The target was plasmid stabilization system protein ParE from Hyphomicrobiales.

Target sequence: MRLRLTRTAARQLDHVLADIARHNPSGADAVRRRIGACLELLLRHPYAGQTTDRRGIRRIVVSPYPYIMTYRVGADEVIVRTIRHTARRPGA

Starting antibody Fv, with heavy (HC) and light (LC) chains each numbered sequentially: VH: QVQLVQSGAEVKKPGASVKVSCKASGYIFTFYSMHWVRQAPGQGLEWMGYIDLRNGKTKYNEKFKGKATMTSDTSASTAYMELSSLRSDDTAVYYCARVPQYAYFMDYWGQGTTVTVSS VL: DIVMTQSPSTLSASVGDRVTITCKASQSIKNYLAWYQQKPGKAPKLLISDASDLDSGVPSRFSGSGSGTEFTLTISSLQPDDFATYFCQQTYSDPLTFGQGTKLEIK

In silico complex, binder last:
Amino acid sequence: MRLRLTRTAARQLDHVLADIARHNPSGADAVRRRIGACLELLLRHPYAGQTTDRRGIRRIVVSPYPYIMTYRVGADEVIVRTIRHTARRPGA
Amino acid sequence: QVQLVQSGAEVKKPGASVKVSCKASGYIFTFYSMHWVRQAPGQGLEWMGYIDLRNGKTKYNEKFKGKATMTSDTSASTAYMELSSLRSDDTAVYYCARVPQYAYFMDYWGQGTTVTVSS
Amino acid sequence: DIVMTQSPSTLSASVGDRVTITCKASQSIKNYLAWYQQKPGKAPKLLISDASDLDSGVPSRFSGSGSGTEFTLTISSLQPDDFATYFCQQTYSDPLTFGQGTKLEIK
Repeated sequence: MRLRLTRTAARQLDHVLADIARHNPSGADAVRRRIGACLELLLRHPYAGQTTDRRGIRRIVVSPYPYIMTYRVGADEVIVRTIRHTARRPGA
Repeated sequence: QVQLVQSGAEVKKPGASVKVSCKASGYIFTFYSMHWVRQAPGQGLEWMGYIDLRNGKTKYNEKFKGKATMTSDTSASTAYMELSSLRSDDTAVYYCARVPQYAYFMDYWGQGTTVTVSS
Repeated sequence: DIVMTQSPSTLSASVGDRVTITCKASQSIKNYLAWYQQKPGKAPKLLISDASDLDSGVPSRFSGSGSGTEFTLTISSLQPDDFATYFCQQTYSDPLTFGQGTKLEIK
């Protein structure tokens, strides 16, 4: 099982980490480490994320941080498609 | 704001070695691998291998095993590639290129280091 | 090793032309292909990843398509800034391999 980031996911990860680091460099490192742990979890447990209304697309929260990764599970790989902040209004 | 700045041009004699540096800024160095690519004069691009900047693990293109040695200094955000036992056919421009962990596309490149091997 | 073969090796064209560069892989690489632009004396620059995903800041006149073994890079209306050498690269497996390049020259 291989894990891949799309260019979109890689760019979004850069933006997330740079945005945090502007005001909190140690916080950016903590989020980076947590994202890395979530990626390793998906390698071991590719179906750990929640299904979505998009066929084949799952999501996982980078708990305890307010970030969501969306991904697809292929035959021999996990493809991370987006990494975004949960800045949208919850439940509204 | 991502930058990869390589060391300057080198002129070497056959049999010598050279160590090219690639200093990274504007991103979290250890979340990426650093790949090295060579371009001989008038030729295409040739992948040499990488170093995983998180754990120091390397992988070499078989063609460059024993020729190239890739290392890093995390505290200096710098990757290195050493070429040993230089020959005239090692004359090329050598690039470092950043690759996100779990990806294989090279999203940012250093400016290149020209290594000239002449007798 | 996966061999990447580009065609043509050299392409002469005028400003405003539509140009197409092809890249063929010796085995299926799914959609795991990148395109790079290189101007003389400069490092390559990523244009496209995953066969068709335009990198940020790349003009919309560039597009990529294909999957499996055949891929194309298209410039819909050639601009003076587009005269360069273009490389495809398979991003599927080690060792990573590049096409031999296509030099796009002004006619």

All structures and effects on binding were computational predictions, not measurements.

The first variant carried HC p.Phe31Tyr, at a residue that rested against target Leu13 and Arg32. Relative to the template (the best design so far, here the starting Fv), the substitution left the predicted association about the same and was not kept. Tyrosine lay against target Leu17 and Arg32, suggesting that either ring served similarly.

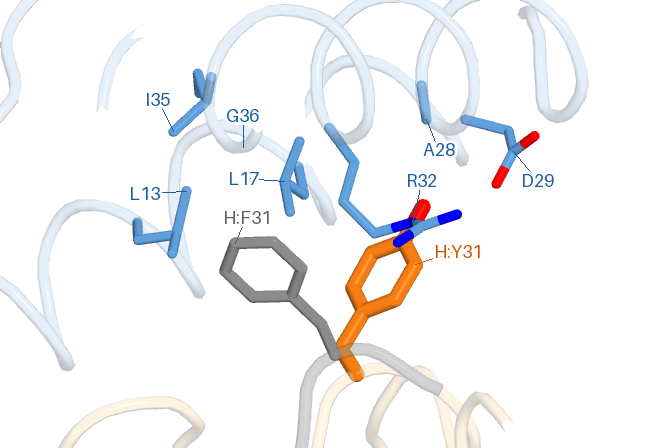
HC p.Phe31Tyr near target Leu13, Leu17 and Arg32, with the old side chain gray, the new one orange and target residues blue. Each close-up shows one of several predicted models, with close polar atoms joined by dashes; a bond that most other predictions lack is treated as absent in the text.

HC p.Tyr104Gln removed a ring that contacted target Arg4. Swapped into the template, it made little difference to modelled binding and was set aside. Glutamine found no lasting partner, but LC Asn31 and LC Asp50 engaged that arginine, perhaps compensating.

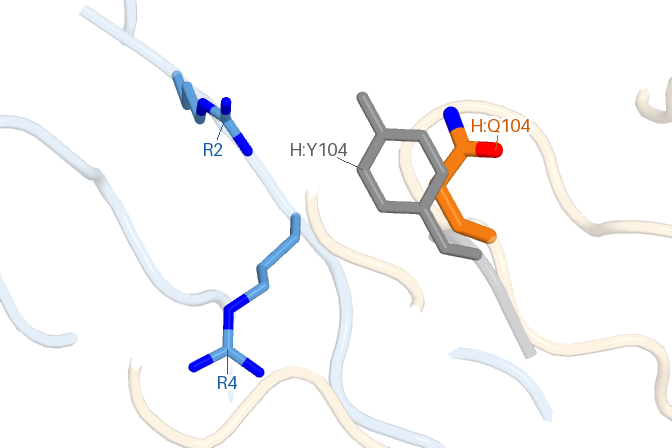
HC p.Tyr104Gln near target Arg2 and Arg4.

HC p.Phe31Asn replaced the ring against target Leu13 and Arg32 with a small amide. This variant was expected to bind more avidly and became the template. Asparagine only grazed target Leu17 and Arg32, while LC Asn31, Tyr32 and Asp50 gained contacts with target Arg4. The benefit may have come from a resettling of the interface.

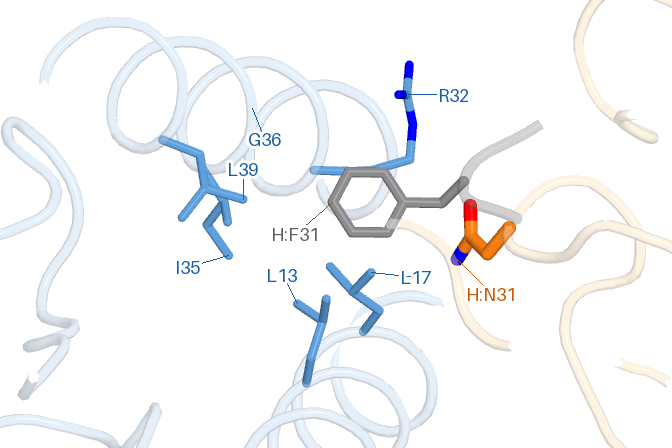
HC p.Phe31Asn near target Leu13, Leu17 and Arg32.

LC p.Asp50Gln neutralized a side chain salt-bridged to target Arg4. The substitution greatly weakened the predicted association and was dropped. No reliable placement emerged, so new contacts could not be assigned, although loss of the charge pair was a plausible cause.

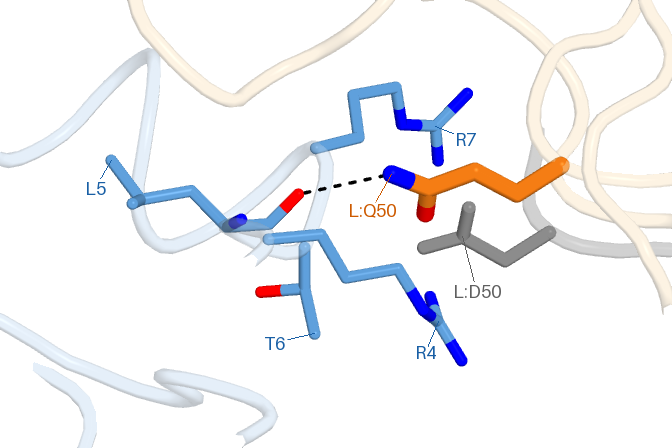
LC p.Asp50Gln near target Arg4 through Arg7.

LC p.Tyr32Asp removed a tyrosine that lay against target Arg4 and hydrogen-bonded to it and to target Glu77. The change impaired modelled binding, and the template stood. Aspartate formed salt bridges with target Arg2 and Arg4 but sat close to Glu77. Repulsion and lost packing probably outweighed the new pairs.

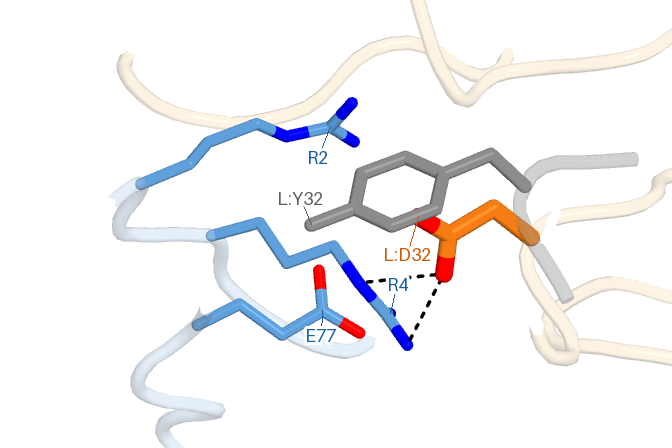
LC p.Tyr32Asp near target Arg2, Arg4 and Glu77.

LC p.Tyr32Arg gave that same partner of target Arg4 and Glu77 a positive charge. The variant was predicted to bind far less avidly than the template and was discarded. Arginine paired with target Glu77 but brought like charge against Arg4, which lost contacts with HC Tyr104, LC Asn31 and LC Asp50. This mixed-charge patch apparently suited neither sign.

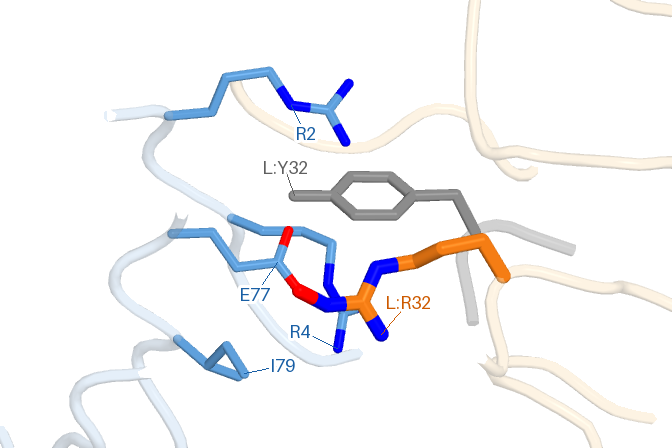
LC p.Tyr32Arg near target Arg2, Arg4, Glu77 and Ile79.

LC p.Ser49Glu altered a framework residue that just brushed target Arg7. Relative to the template, it sharply weakened the computed association and was not retained. Glutamate lay against that arginine and hydrogen-bonded to its backbone without forming a salt bridge. An unpaired charge near the binder's other acidic groups may have been costly.

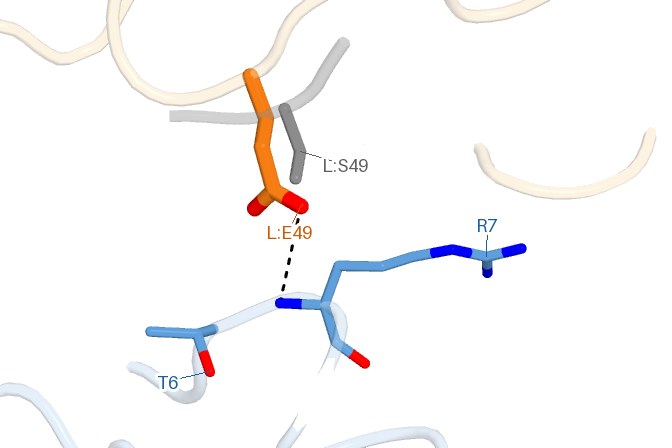
LC p.Ser49Glu near target Thr6 and Arg7.

LC p.Asp55Tyr replaced a carboxylate that bridged target Arg7 and Arg11. Placed in the template, it severely impaired predicted binding and was dropped. The ring contacted target Arg7, but packing seemed a poor exchange for two salt bridges. HC Phe105 also lost its packing against target Thr6, as did HC Asp107 against target Arg7.

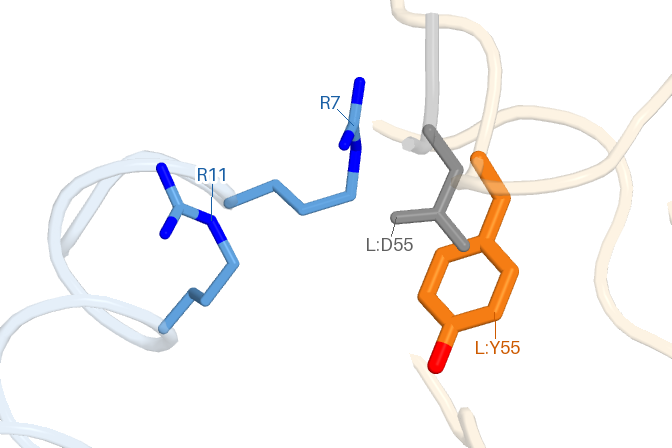
LC p.Asp55Tyr near target Arg7 and Arg11.

LC p.Asn31Asp added charge to a residue hydrogen-bonded to target Arg4. The variant was expected to bind more avidly and became the template, retaining HC Asn31. The hydrogen bond became a salt bridge, although LC Tyr32 lost its own hydrogen bond to that arginine. Aspartate probably supplied attraction with almost no change in shape.

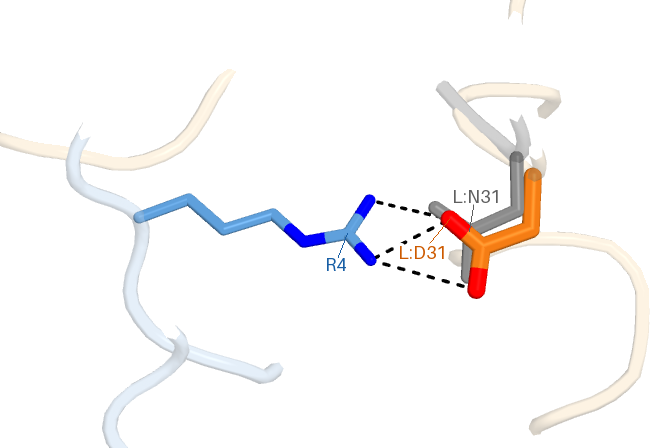
LC p.Asn31Asp near target Arg4.

LC p.Tyr32Thr shortened the residue that still rested on target Arg4 and hydrogen-bonded to target Glu77. It greatly weakened the predicted association, leaving the template in place. Threonine kept contact with the arginine but was presumably too short to reach the glutamate.

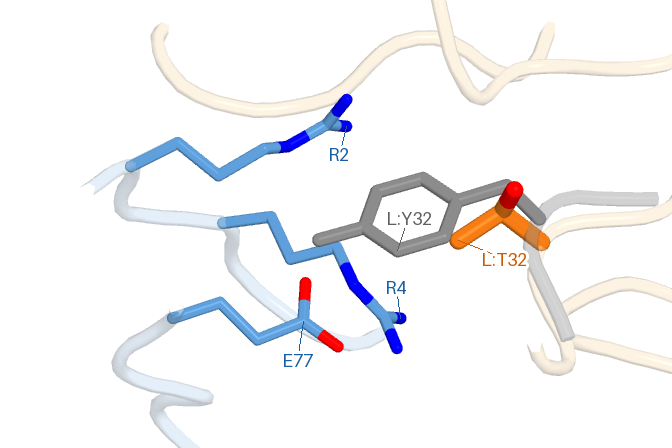
LC p.Tyr32Thr near target Arg2, Arg4 and Glu77.

HC p.Asn31Ile put a branched hydrophobic side chain where asparagine skimmed target Leu17 and Arg32. Swapped into the template, it impaired modelled binding and was not kept. Isoleucine packed more fully against both residues, so, as with phenylalanine, added nonpolar contact did not appear to help here.

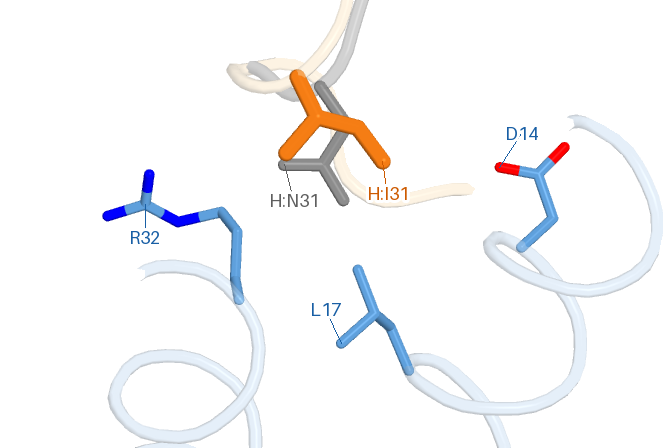
HC p.Asn31Ile near target Asp14, Leu17 and Arg32.

LC p.Ser49Ile enlarged the serine at the edge of target Arg7. The variant was predicted to bind about as well as the template and was set aside. Isoleucine settled against the arginine, suggesting that glutamate's charge, more than its bulk, had been the difficulty. The heavy-chain packing lost with LC p.Asp55Tyr was lost here too, which pointed to the missing salt bridges as that earlier variant's problem.

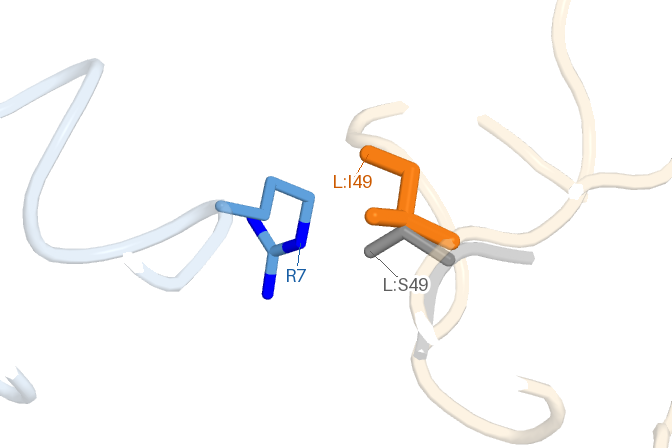
LC p.Ser49Ile near target Arg7.

LC p.Tyr32Glu placed an acid where tyrosine met target Arg4 and Glu77. Relative to the template, it strongly weakened the computed association and was discarded. Like aspartate, it bridged target Arg2 and Arg4 while approaching the like charge of Glu77, and the new bridges apparently could not replace the ring and its hydroxyl.

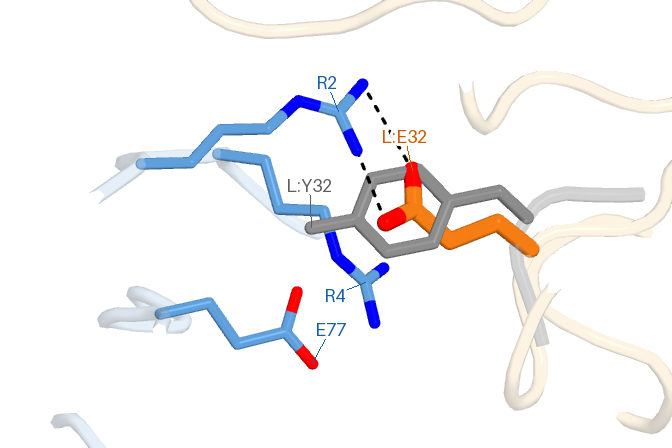
LC p.Tyr32Glu near target Arg2, Arg4 and Glu77.

LC p.Lys30Arg exchanged a lysine hydrogen-bonded to the backbone of target Ala75. The change did not appreciably alter predicted binding, and the template stood. Arginine preserved that bond and paired with target Glu77, a gain perhaps offset by its nearness to target Arg2.

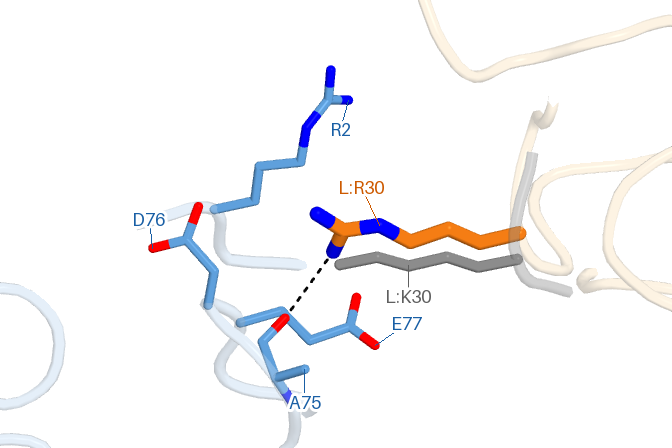
LC p.Lys30Arg near target Arg2, Ala75, Asp76 and Glu77.

HC p.Asn31Ser trimmed the amide that lightly touched target Leu17 and Arg32. The variant was expected to bind less avidly than the template and was dropped. Serine made the same glancing contacts, which left the preference for asparagine unexplained.

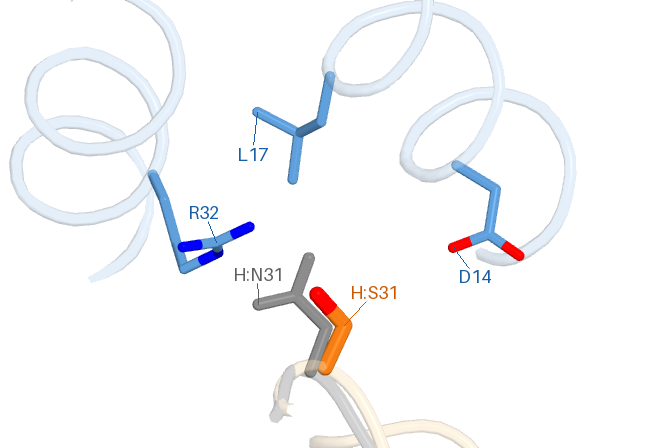
HC p.Asn31Ser near target Asp14, Leu17 and Arg32.

LC p.Tyr32Gln introduced a neutral amide in place of the ring contacting target Arg4 and Glu77. It greatly weakened the modelled association and was not retained. Glutamine kept both contacts and hydrogen-bonded to target Arg2, but HC Ile28, LC Lys30 and LC Tyr92 each lost a contact. Taken together, the substitutions here suggested a need for the rigid aromatic side chain itself.

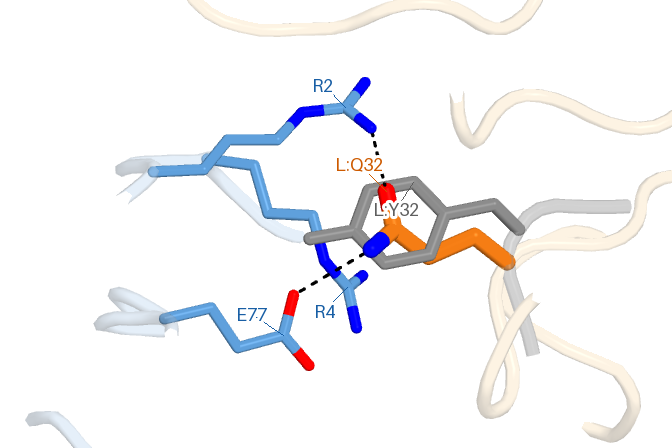
LC p.Tyr32Gln near target Arg2, Arg4 and Glu77.

LC p.Leu96Tyr changed a residue in the light chain's third binding loop that had no persistent target contact. Swapped into the template, it boosted predicted binding and was kept. Tyrosine had no persistent contact either, so the interface offered no explanation, though support of neighboring loops was possible.

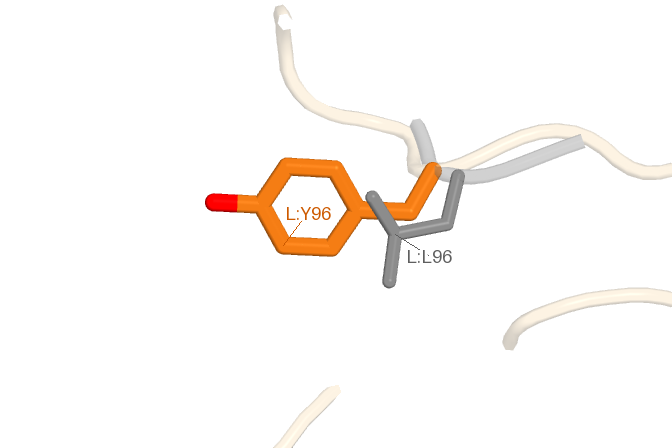
LC p.Leu96Tyr, with no target residue close enough to be drawn.

The best design overall combined HC p.Phe31Asn, LC p.Asn31Asp and LC p.Leu96Tyr. Its interface was modelled with confidence, and it was predicted to bind far better than the starting Fv.

Final sequence: VH: QVQLVQSGAEVKKPGASVKVSCKASGYIFTNYSMHWVRQAPGQGLEWMGYIDLRNGKTKYNEKFKGKATMTSDTSASTAYMELSSLRSDDTAVYYCARVPQYAYFMDYWGQGTTVTVSS VL: DIVMTQSPSTLSASVGDRVTITCKASQSIKDYLAWYQQKPGKAPKLLISDASDLDSGVPSRFSGSGSGTEFTLTISSLQPDDFATYFCQQTYSDPYTFGQGTKLEIK

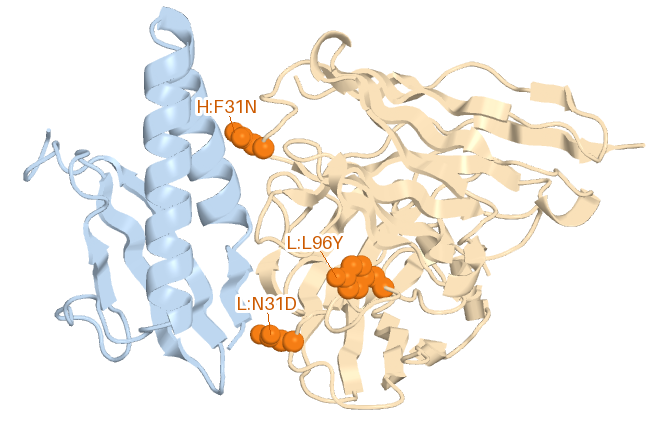
The final complex, with the target pale blue, the binder pale orange and side chains that differ from the start as orange spheres.

The predictions favored a binder that met the target's arginines with well-placed aspartates: LC Asp31 and Asp50 at target Arg4, and LC Asp55 at target Arg7. They preferred tyrosine at LC position 32, spanning target Arg4 and Glu77, to every replacement tried. They also favored HC Asn31 and LC Tyr96, for less evident reasons. HC Tyr102 lay against target Leu3, Leu5 and Leu39, and HC Phe105 and Asp107 engaged target Arg7, though none of these was varied. HC position 104 tolerated glutamine, LC position 30 arginine and LC position 49 isoleucine.

The models argued against removing LC Asp50 or Asp55, placing glutamate at LC position 49, using a bulky hydrophobic residue or serine at HC position 31, and trading LC Tyr32 for extra salt bridges.